Side-chain chemistry of a minibinder against a plant exonuclease domain

An exposed strand edge poses a mixed chemical problem: its backbone offers hydrogen bonds, while the surrounding surface interleaves hydrophobic side chains with charged ones. The site examined here, on a 3'-5' exonuclease domain-containing protein from Mesangiospermae, was such an edge flanked by helices.

Target sequence: MGRRDHLPVRREPRRGGPGRRVAAHPIRSMSNKSATLQLCIDRKCLILQLFYMDEIPGSISGFLLNPNFTFVGIEVGDDVLKLKNEYGLECGSCVDIREAAKERWPGRFRRPGLKDLAWEVCGLWMRKAKHVCMSNWEARVLNEEQVEYACIDAFASYKIGHKLLIEKS

Starting minibinder, 76 residues: MTADERLAPLREILAEPAGSPGLAVAVQYARIWLGSLDDEPERADRELAARHYNPRREPGPDEAYRLALADLRRPR

Co-folded model of the target and the binder:
Amino acid sequence: MGRRDHLPVRREPRRGGPGRRVAAHPIRSMSNKSATLQLCIDRKCLILQLFYMDEIPGSISGFLLNPNFTFVGIEVGDDVLKLKNEYGLECGSCVDIREAAKERWPGRFRRPGLKDLAWEVCGLWMRKAKHVCMSNWEARVLNEEQVEYACIDAFASYKIGHKLLIEKS
Amino acid sequence: MTADERLAPLREILAEPAGSPGLAVAVQYARIWLGSLDDEPERADRELAARHYNPRREPGPDEAYRLALADLRRPR
């Protein structure tokens, strides 16, 4: 057993380079077209009102395709399809954190929501404000409650993904 | 990779609207911290909170973006 594992191979850090690398991108919609996209790394979050952008800046599309990042979320594959169909945005790498959690702890979860996973995986308590969740996300100006809701949603997804994919504990 | 390197994509996105007021209102920045959990020592849960810079409010988009870019350069 003493051969390959003795090399200074970048097995772990190679892709799991510290990075990060997780970004969350939940989408909010009131119509057929997604209204907002949230991007979260560490404790920093951007809220992008895609609905009101005449053209999507290359910095956004370039970030979503950046191979150094894995994008996470619950049912993130559906979100990726919506972004592609609605805005032509592609995501280079994504992982469904509900599926990753179920794989890591078989039998522990049935159909966990984001609040369940945030608490069980990260010890983070999320307030659930239904009136904000069901608010008008196509508003030209998002109010403070909507901004807080969207950012906390994205941060929770980020932390769960970071815990499952980077920390692996 | 340093925090600066990890956050560079967000800074690049945030910086694009600085010279375009119409686009500027489509991007907002928020910083997340664990809110007042330390003020409730017997709670078994932790509450999340966000602080944001809104280019549609005072002091306006130029200052909001300067504050957001400065905050993005902080290690935490």
């Amino acid at each position: 057993m003493g051969r390959r594992d003795h090399l200074p191979v970048r097995r772990e850090p190679r892709r799991g380079g510290p990075g990060r690398r997780v970004a969350a991108h939940p989408i909010r919609s009131m119509s057929n077209k997604s209204a907002t996209l949230q991007l979260c790394i560490d404790r920093k979050c951007l809220i992008l009102q895609l609905f009101y952008m005449d053209e999507i800046p290359g910095s956004i599309s370039g970030f979503l395709l950046n191979p150094n990042f894995t994008f996470v979320g619950i049912e993130v594959g559906d979100d990726v399809l919506k972004l592609k169909n609605e805005y032509g945005l592609e995501c280079g790498s994504c992982v469904d954190i509900r599926e990753a959690a179920k794989e890591r702890w078989p039998g522990r979860f049935r159909r966990p929501g984001l609040k369940d996973l945030a608490w069980e995986v990260c010890g983070l308590w999320m307030r659930k404000a239904k009136h904000v969740c069901m608010s008008n996300w196509e508003a030209r100006v998002l109010n403070e409650e909507q901004v807080e809701y969207a950012c906390i949603d994205a941060f929770a997804s980020y932390k769960i993904g970071h815990k499952l994919l980077i920390e692996k504990s | 990779m340093t925090a600066d390197e990890r956050l560079a994509p967000l800074r690049e996105i945030l910086a694009e609207p600085a010279g375009s007021p119409g686009l500027a209102v489509a991007v907002q920045y928020a910083r997340i911290w664990l809110g007042s959990l330390d003020d409730e020592p017997e709670r078994a849960d932790r509450e999340l909170a966000a602080r944001h810079y809104n280019p549609r409010r005072e002091p306006g988009p130029d200052e909001a973006y300067r504050l957001a870019l400065a905050d993005l350069r902080r290690p935490r």

All structures and binding outcomes described here came from structure prediction, and none was measured.

In the starting model, the binder's first strand paired with the target's backbone from Arg43 to Gln49. Its first helix covered target Ile41, Leu46 and Phe63, and its second strand ran beside target Trp125. Each variant was made from, and compared with, the best design so far, called the reference.

R46I, in the binder's second strand, was strongly disfavored by the calculation. Arg46 had shared a backbone hydrogen bond with target Trp125, and with isoleucine there the binder could not be placed reliably. Either residue can make that bond, so the contacts did not explain the loss.

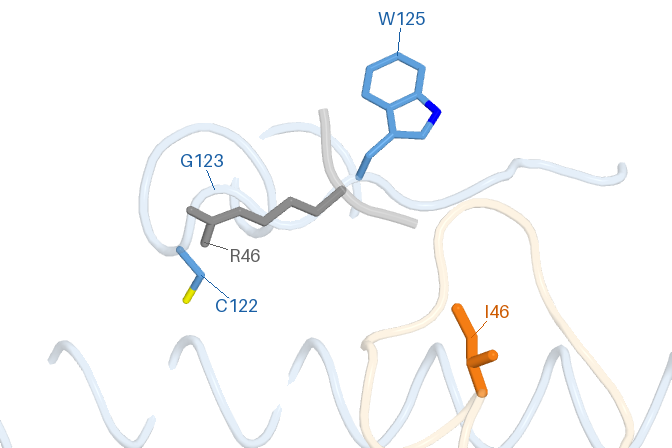
R46I near target Cys122, Gly123 and Trp125, with the old side chain in gray, the new one in orange and target residues in blue. Dashes in these pictures mark polar contacts in a single prediction; only those that persist from model to model count as bonds in the text.

With I32Y, in the first strand, predicted binding was reduced. Ile32 had paired with the backbone of target Arg43 and nestled against Cys151 and Phe155. Tyrosine only grazed target Glu144 and Val147, and the binder shifted. The larger ring probably did not fit the space that isoleucine had filled.

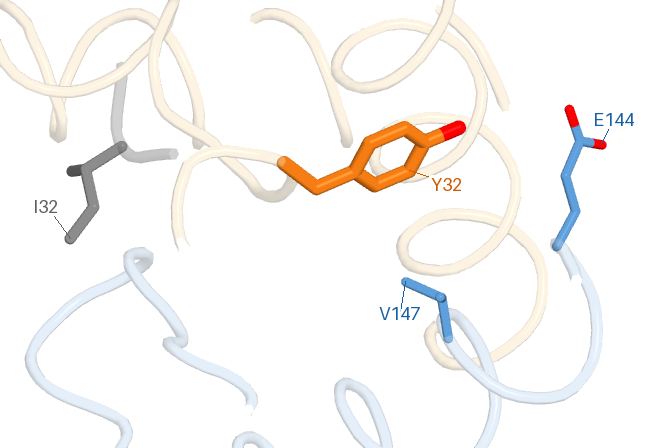
I32Y with target Glu144 and Val147.

A variant combining Y29E in the first strand with R56I in a loop ranked lower. Tyr29 had rested on target Lys44 and Leu46, whereas glutamate just brushed Cys45. Ile56 kept neither arginine's hydrogen bond to the target Arg140 backbone nor its contact with Val141. The binder moved, and either mutation could have been responsible.

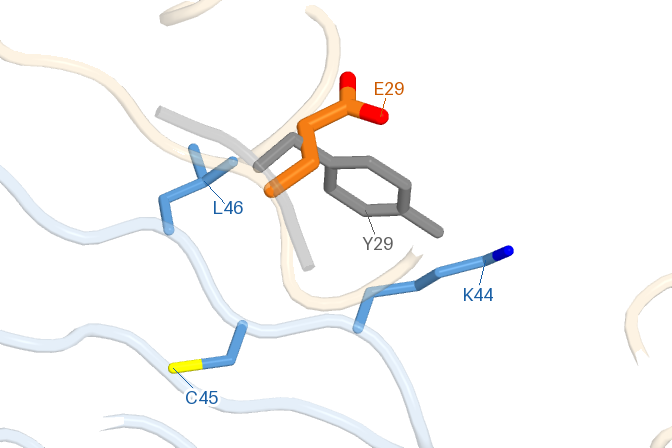
Y29E beside target Lys44, Cys45 and Leu46.

The calculation disfavored Q28K, also in the first strand. Gln28 had paired with the backbone of target Ile47, but lysine made no lasting contact, and the displaced binder also lost the bond from its Ile32 to target Arg43. Since these were backbone bonds, the new side chain presumably disturbed the pairing indirectly.

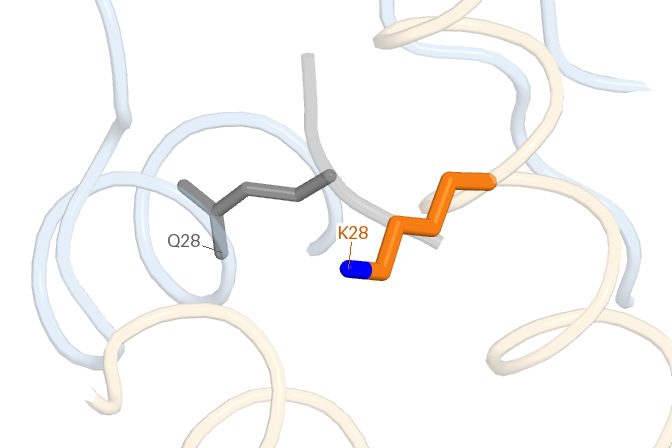
Q28K, with no target residue near enough to be drawn.

Y29F together with the loop mutation A49E reduced predicted binding. Phe29 lost tyrosine's contacts with target Lys44 and Leu46, and Glu49 lost alanine's faint ones with Glu148 and Ile152. In the shifted complex, binder Arg51 formed a salt bridge with target Glu148. The missing hydroxyl or an acid placed near Glu148 might have been the cause, but the two were not separated.

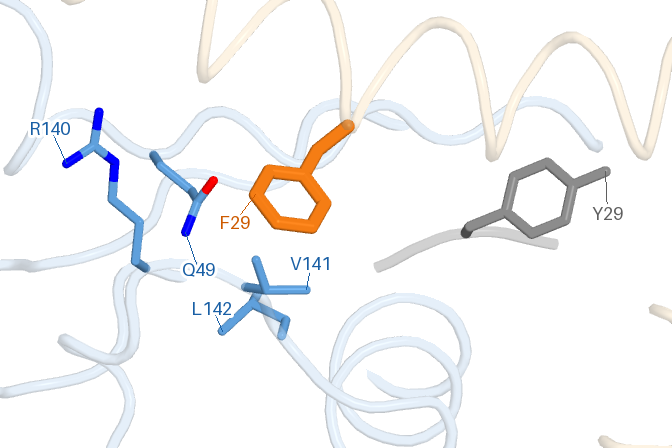
Y29F with target Gln49, Arg140, Val141 and Leu142.

R76D, at the binder's C terminus, improved predicted binding and became the reference. Arginine had only skimmed target Lys44, whereas aspartate formed a salt bridge with it and lay against Arg43. Reversing the charge beside two basic residues apparently outweighed both the nearness of target Asp42 and the loss of a hydrogen bond from binder Asp71 to Lys44.

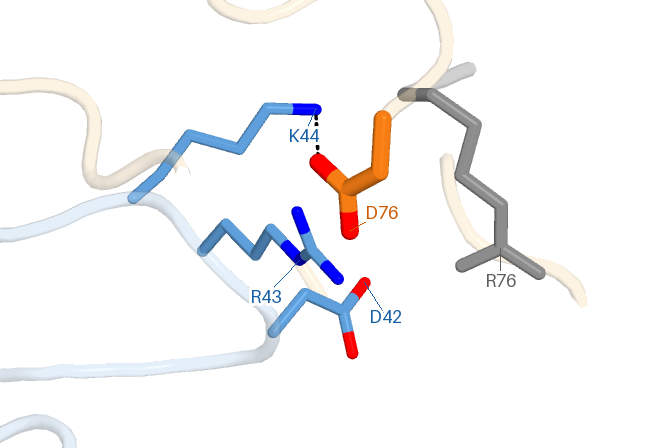
R76D beside target Asp42, Arg43 and Lys44.

A44G, in the loop before the second strand, left predicted binding essentially unchanged, and the reference was kept. Alanine had touched target Trp119, while glycine had no steady partner. That methyl contact seemed to contribute little.

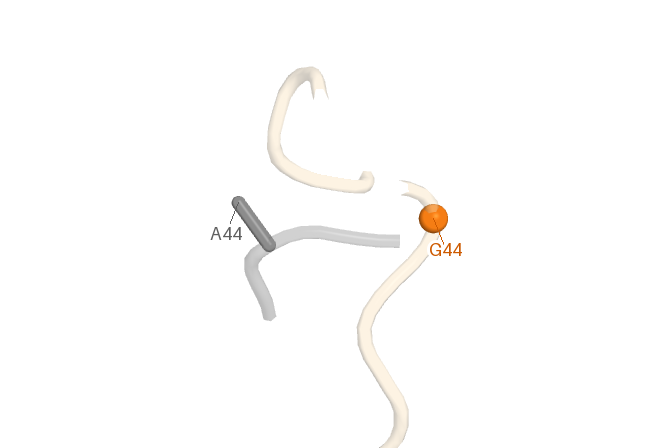
A44G, with no target residue within drawing distance.

P9A, in the first helix, ranked far lower. Proline had sat against target Phe63 and Phe69, and the alanine variant had no dependable binding arrangement. Alanine usually suits a helix better, so the result suggested that the proline ring mattered for its fit against the aromatic pair or for the local backbone shape.

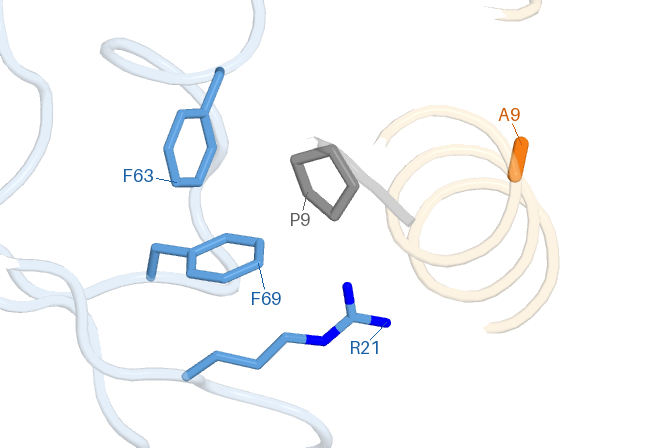
P9A near target Arg21, Phe63 and Phe69.

Predicted binding was greatly reduced by L72S, in the second helix. Leu72 had lain along target Lys44 and hydrogen-bonded to it through its own backbone. With serine, the model could not settle on a complex. A small polar side chain probably could not cover the lysine's hydrocarbon stem or support the binder's tail.

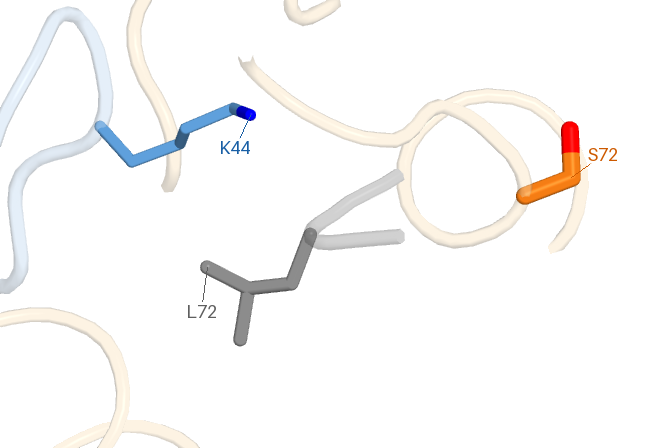
L72S next to target Lys44.

The pair I13S and V27M, in the first helix and first strand, was heavily disfavored. Ile13 had contacted target Leu46, Ser59 and Ile60, and Val27 had met target Leu48. No trustworthy placement remained. Serine removed hydrophobic bulk and methionine replaced a branched, strand-favoring residue, so either could plausibly have spoiled this patch.

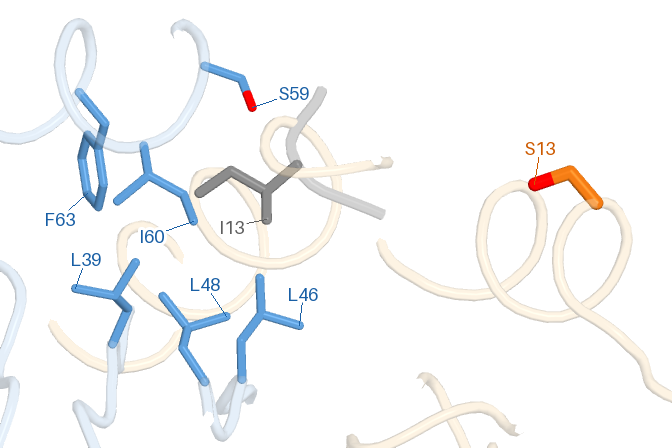
I13S among target Leu39, Leu46, Leu48, Ser59, Ile60 and Phe63.

L10H, in the first helix, ranked far below the reference. Leu10 had fitted among target Ile41, Lys44 and Leu46, and histidine left the binder's position undetermined. A flat, polar imidazole was probably a poor match for this largely aliphatic surface.

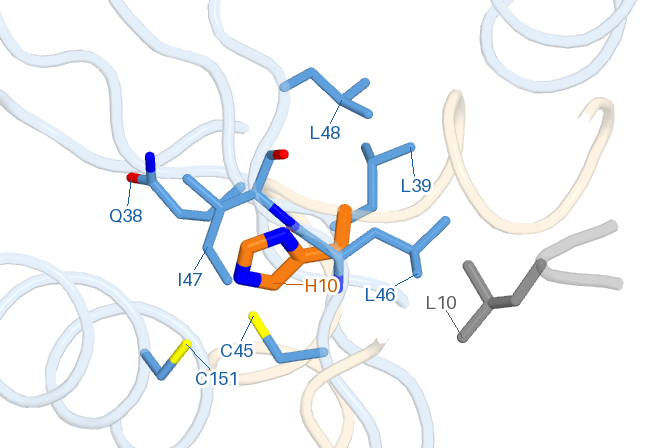
L10H with nearby target residues including Leu39, Cys45, Leu46 and Leu48.

A8T, in the same helix, ranked about level with the reference and was not carried forward. Neither alanine nor threonine held a contact with the target, consistent with a position outside the interface.

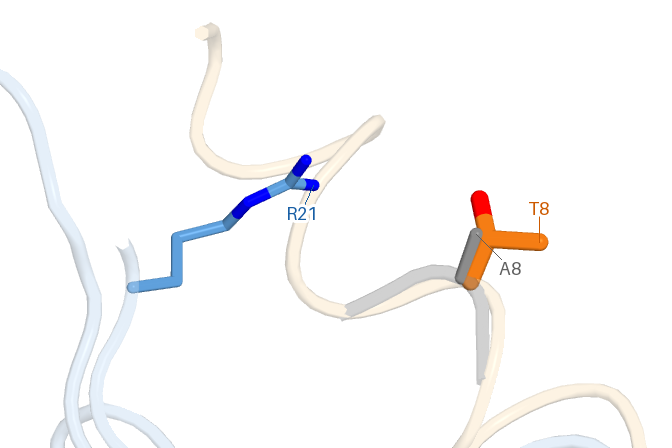
A8T with target Arg21.

R46I was then made in the reference carrying Asp76, where it was favored by the calculation and retained. In that background Arg46 made only glancing contact with target Trp125. Isoleucine paired with the Trp125 backbone and settled among target Leu124, Ile152, Phe155 and Ala156, a hydrophobic pocket that seemed well suited to a branched aliphatic group. Binder Leu34 gained contact with Phe155, and binder Leu37 and Arg43 engaged target Trp119, while binder Leu48 gave up Ile152 and Phe155.

The same mutation had ranked far lower in a design differing only at position 76. Perhaps the anchored tail helped the second strand to seat itself, although the contacts did not establish that link.

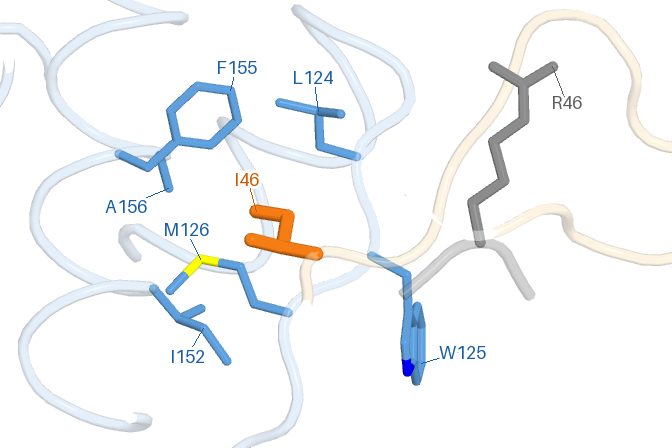
R46I among target Leu124, Trp125, Met126, Ile152, Phe155 and Ala156.

P17V at the end of the first helix, with D45E in the second strand, ranked higher, and both entered the reference. Valine lightly touched target Pro57, where proline had made no steady contact, and neighboring binder Glu16 gained a hydrogen bond to the target Gly58 backbone. Glu45 kept aspartate's salt bridge with target Arg127 and added contact with Trp125, plausibly through its extra methylene. The gain could not be assigned to either mutation alone.

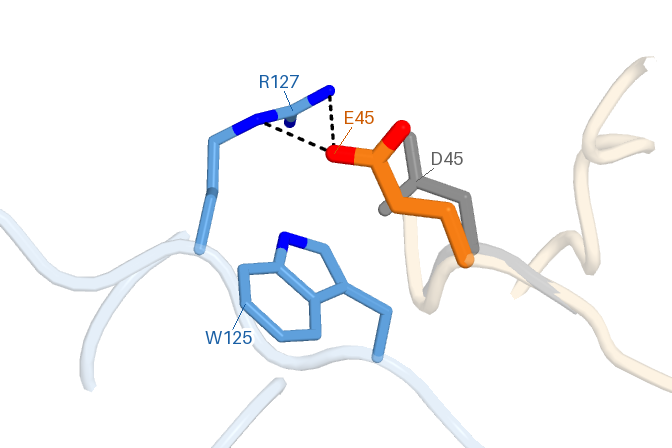
D45E beside target Trp125 and Arg127.

I46W, in the second strand, sharply reduced predicted binding. Tryptophan still reached target Leu124 and Ile152 and added Met126, but it lost Phe155, Ala156 and the backbone bond with Trp125. Binder Leu37 and Arg43 also lost interactions with target Trp119. The indole was probably too large to occupy the pocket while the strand stayed paired.

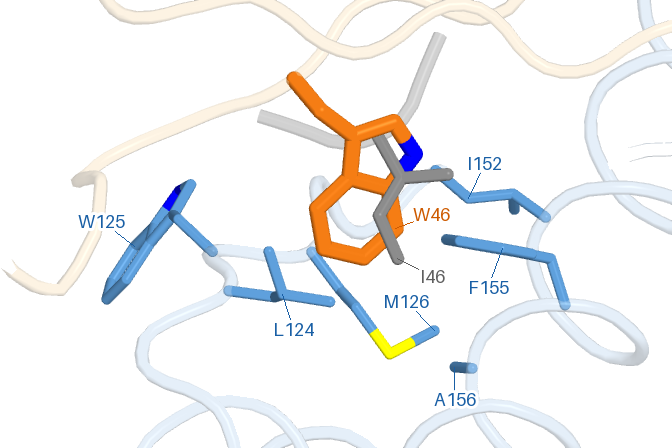
I46W among target Leu124, Trp125, Met126, Ile152, Phe155 and Ala156.

After L7A, in the first helix, predicted binding was about the same, so the reference stood. Leucine had leaned on target Ile41 and Lys44, while alanine scarcely reached Lys44. The contact appeared dispensable, perhaps because binder Leu10 covered the same two residues.

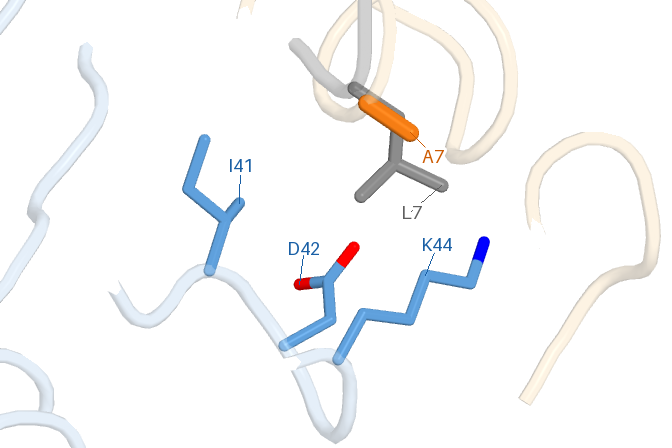
L7A near target Ile41, Asp42 and Lys44.

The calculation strongly disfavored I32Q, in the first strand. Glutamine kept isoleucine's contacts with target Arg43, Cys151 and Phe155, and even added a hydrogen bond to the Cys151 backbone. Elsewhere, binder Arg6 lost its packing against target Ile41 and Asp42, and binder Leu37 left target Trp119. The local contacts alone did not explain so large a drop, but burying an amide may have cost more than the new bond repaid.

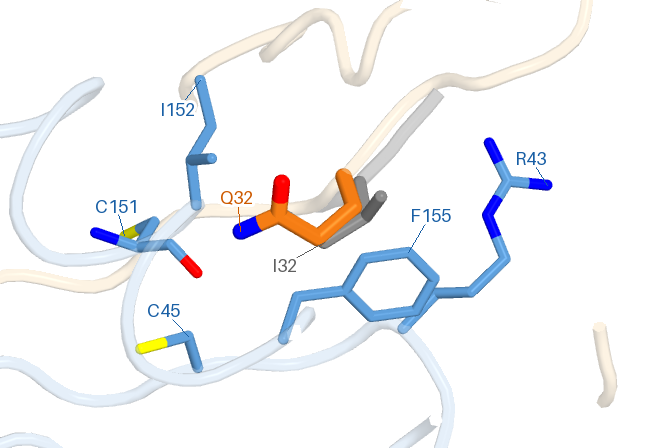
I32Q among target Arg43, Cys45, Cys151, Ile152 and Phe155.

The best design overall carried P17V, D45E, R46I and R76D. It ranked far higher than the start, and its interface was predicted with confidence.

Final sequence: MTADERLAPLREILAEVAGSPGLAVAVQYARIWLGSLDDEPERAEIELAARHYNPRREPGPDEAYRLALADLRRPD

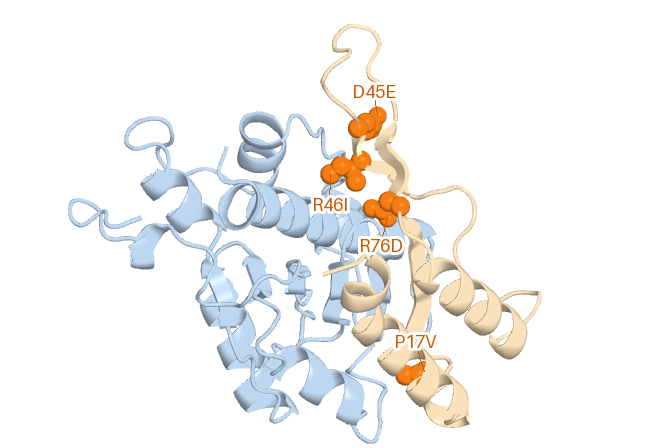
The final complex, with the target in pale blue, the binder in pale orange and the side chains that differ from the start as orange spheres.

Against this target, the predictions favored a binder that paired with two stretches of backbone and placed nonpolar side chains of the appropriate size alongside. Binder Ala26, Gln28, Ala30 and Ile32 bonded to the edge from target Arg43 to Gln49, while binder Ala44 and Ile46 bonded to the stretch around target Trp125. Isoleucine was preferred at binder position 32 and, once Asp76 was present, at 46, both facing target Phe155. In the first helix, the predictions favored keeping Pro9 against the target's phenylalanines and Leu10 against its aliphatic patch, and in the second, Leu72 against target Lys44. Binder Ile13, Val27 and Tyr29 also looked worth keeping, though they were changed only in pairs.

At the rim, the favored design had an acidic residue at position 76 near target Arg43 and Lys44, although the Lys44 salt bridge was absent from the final model, and another at 45 facing target Arg127. Binder positions 7, 8 and 44 tolerated the mutations tried. The predictions argued against large aromatic rings at 32 or 46, polar replacements at 10, 32 or 72, and lysine at 28.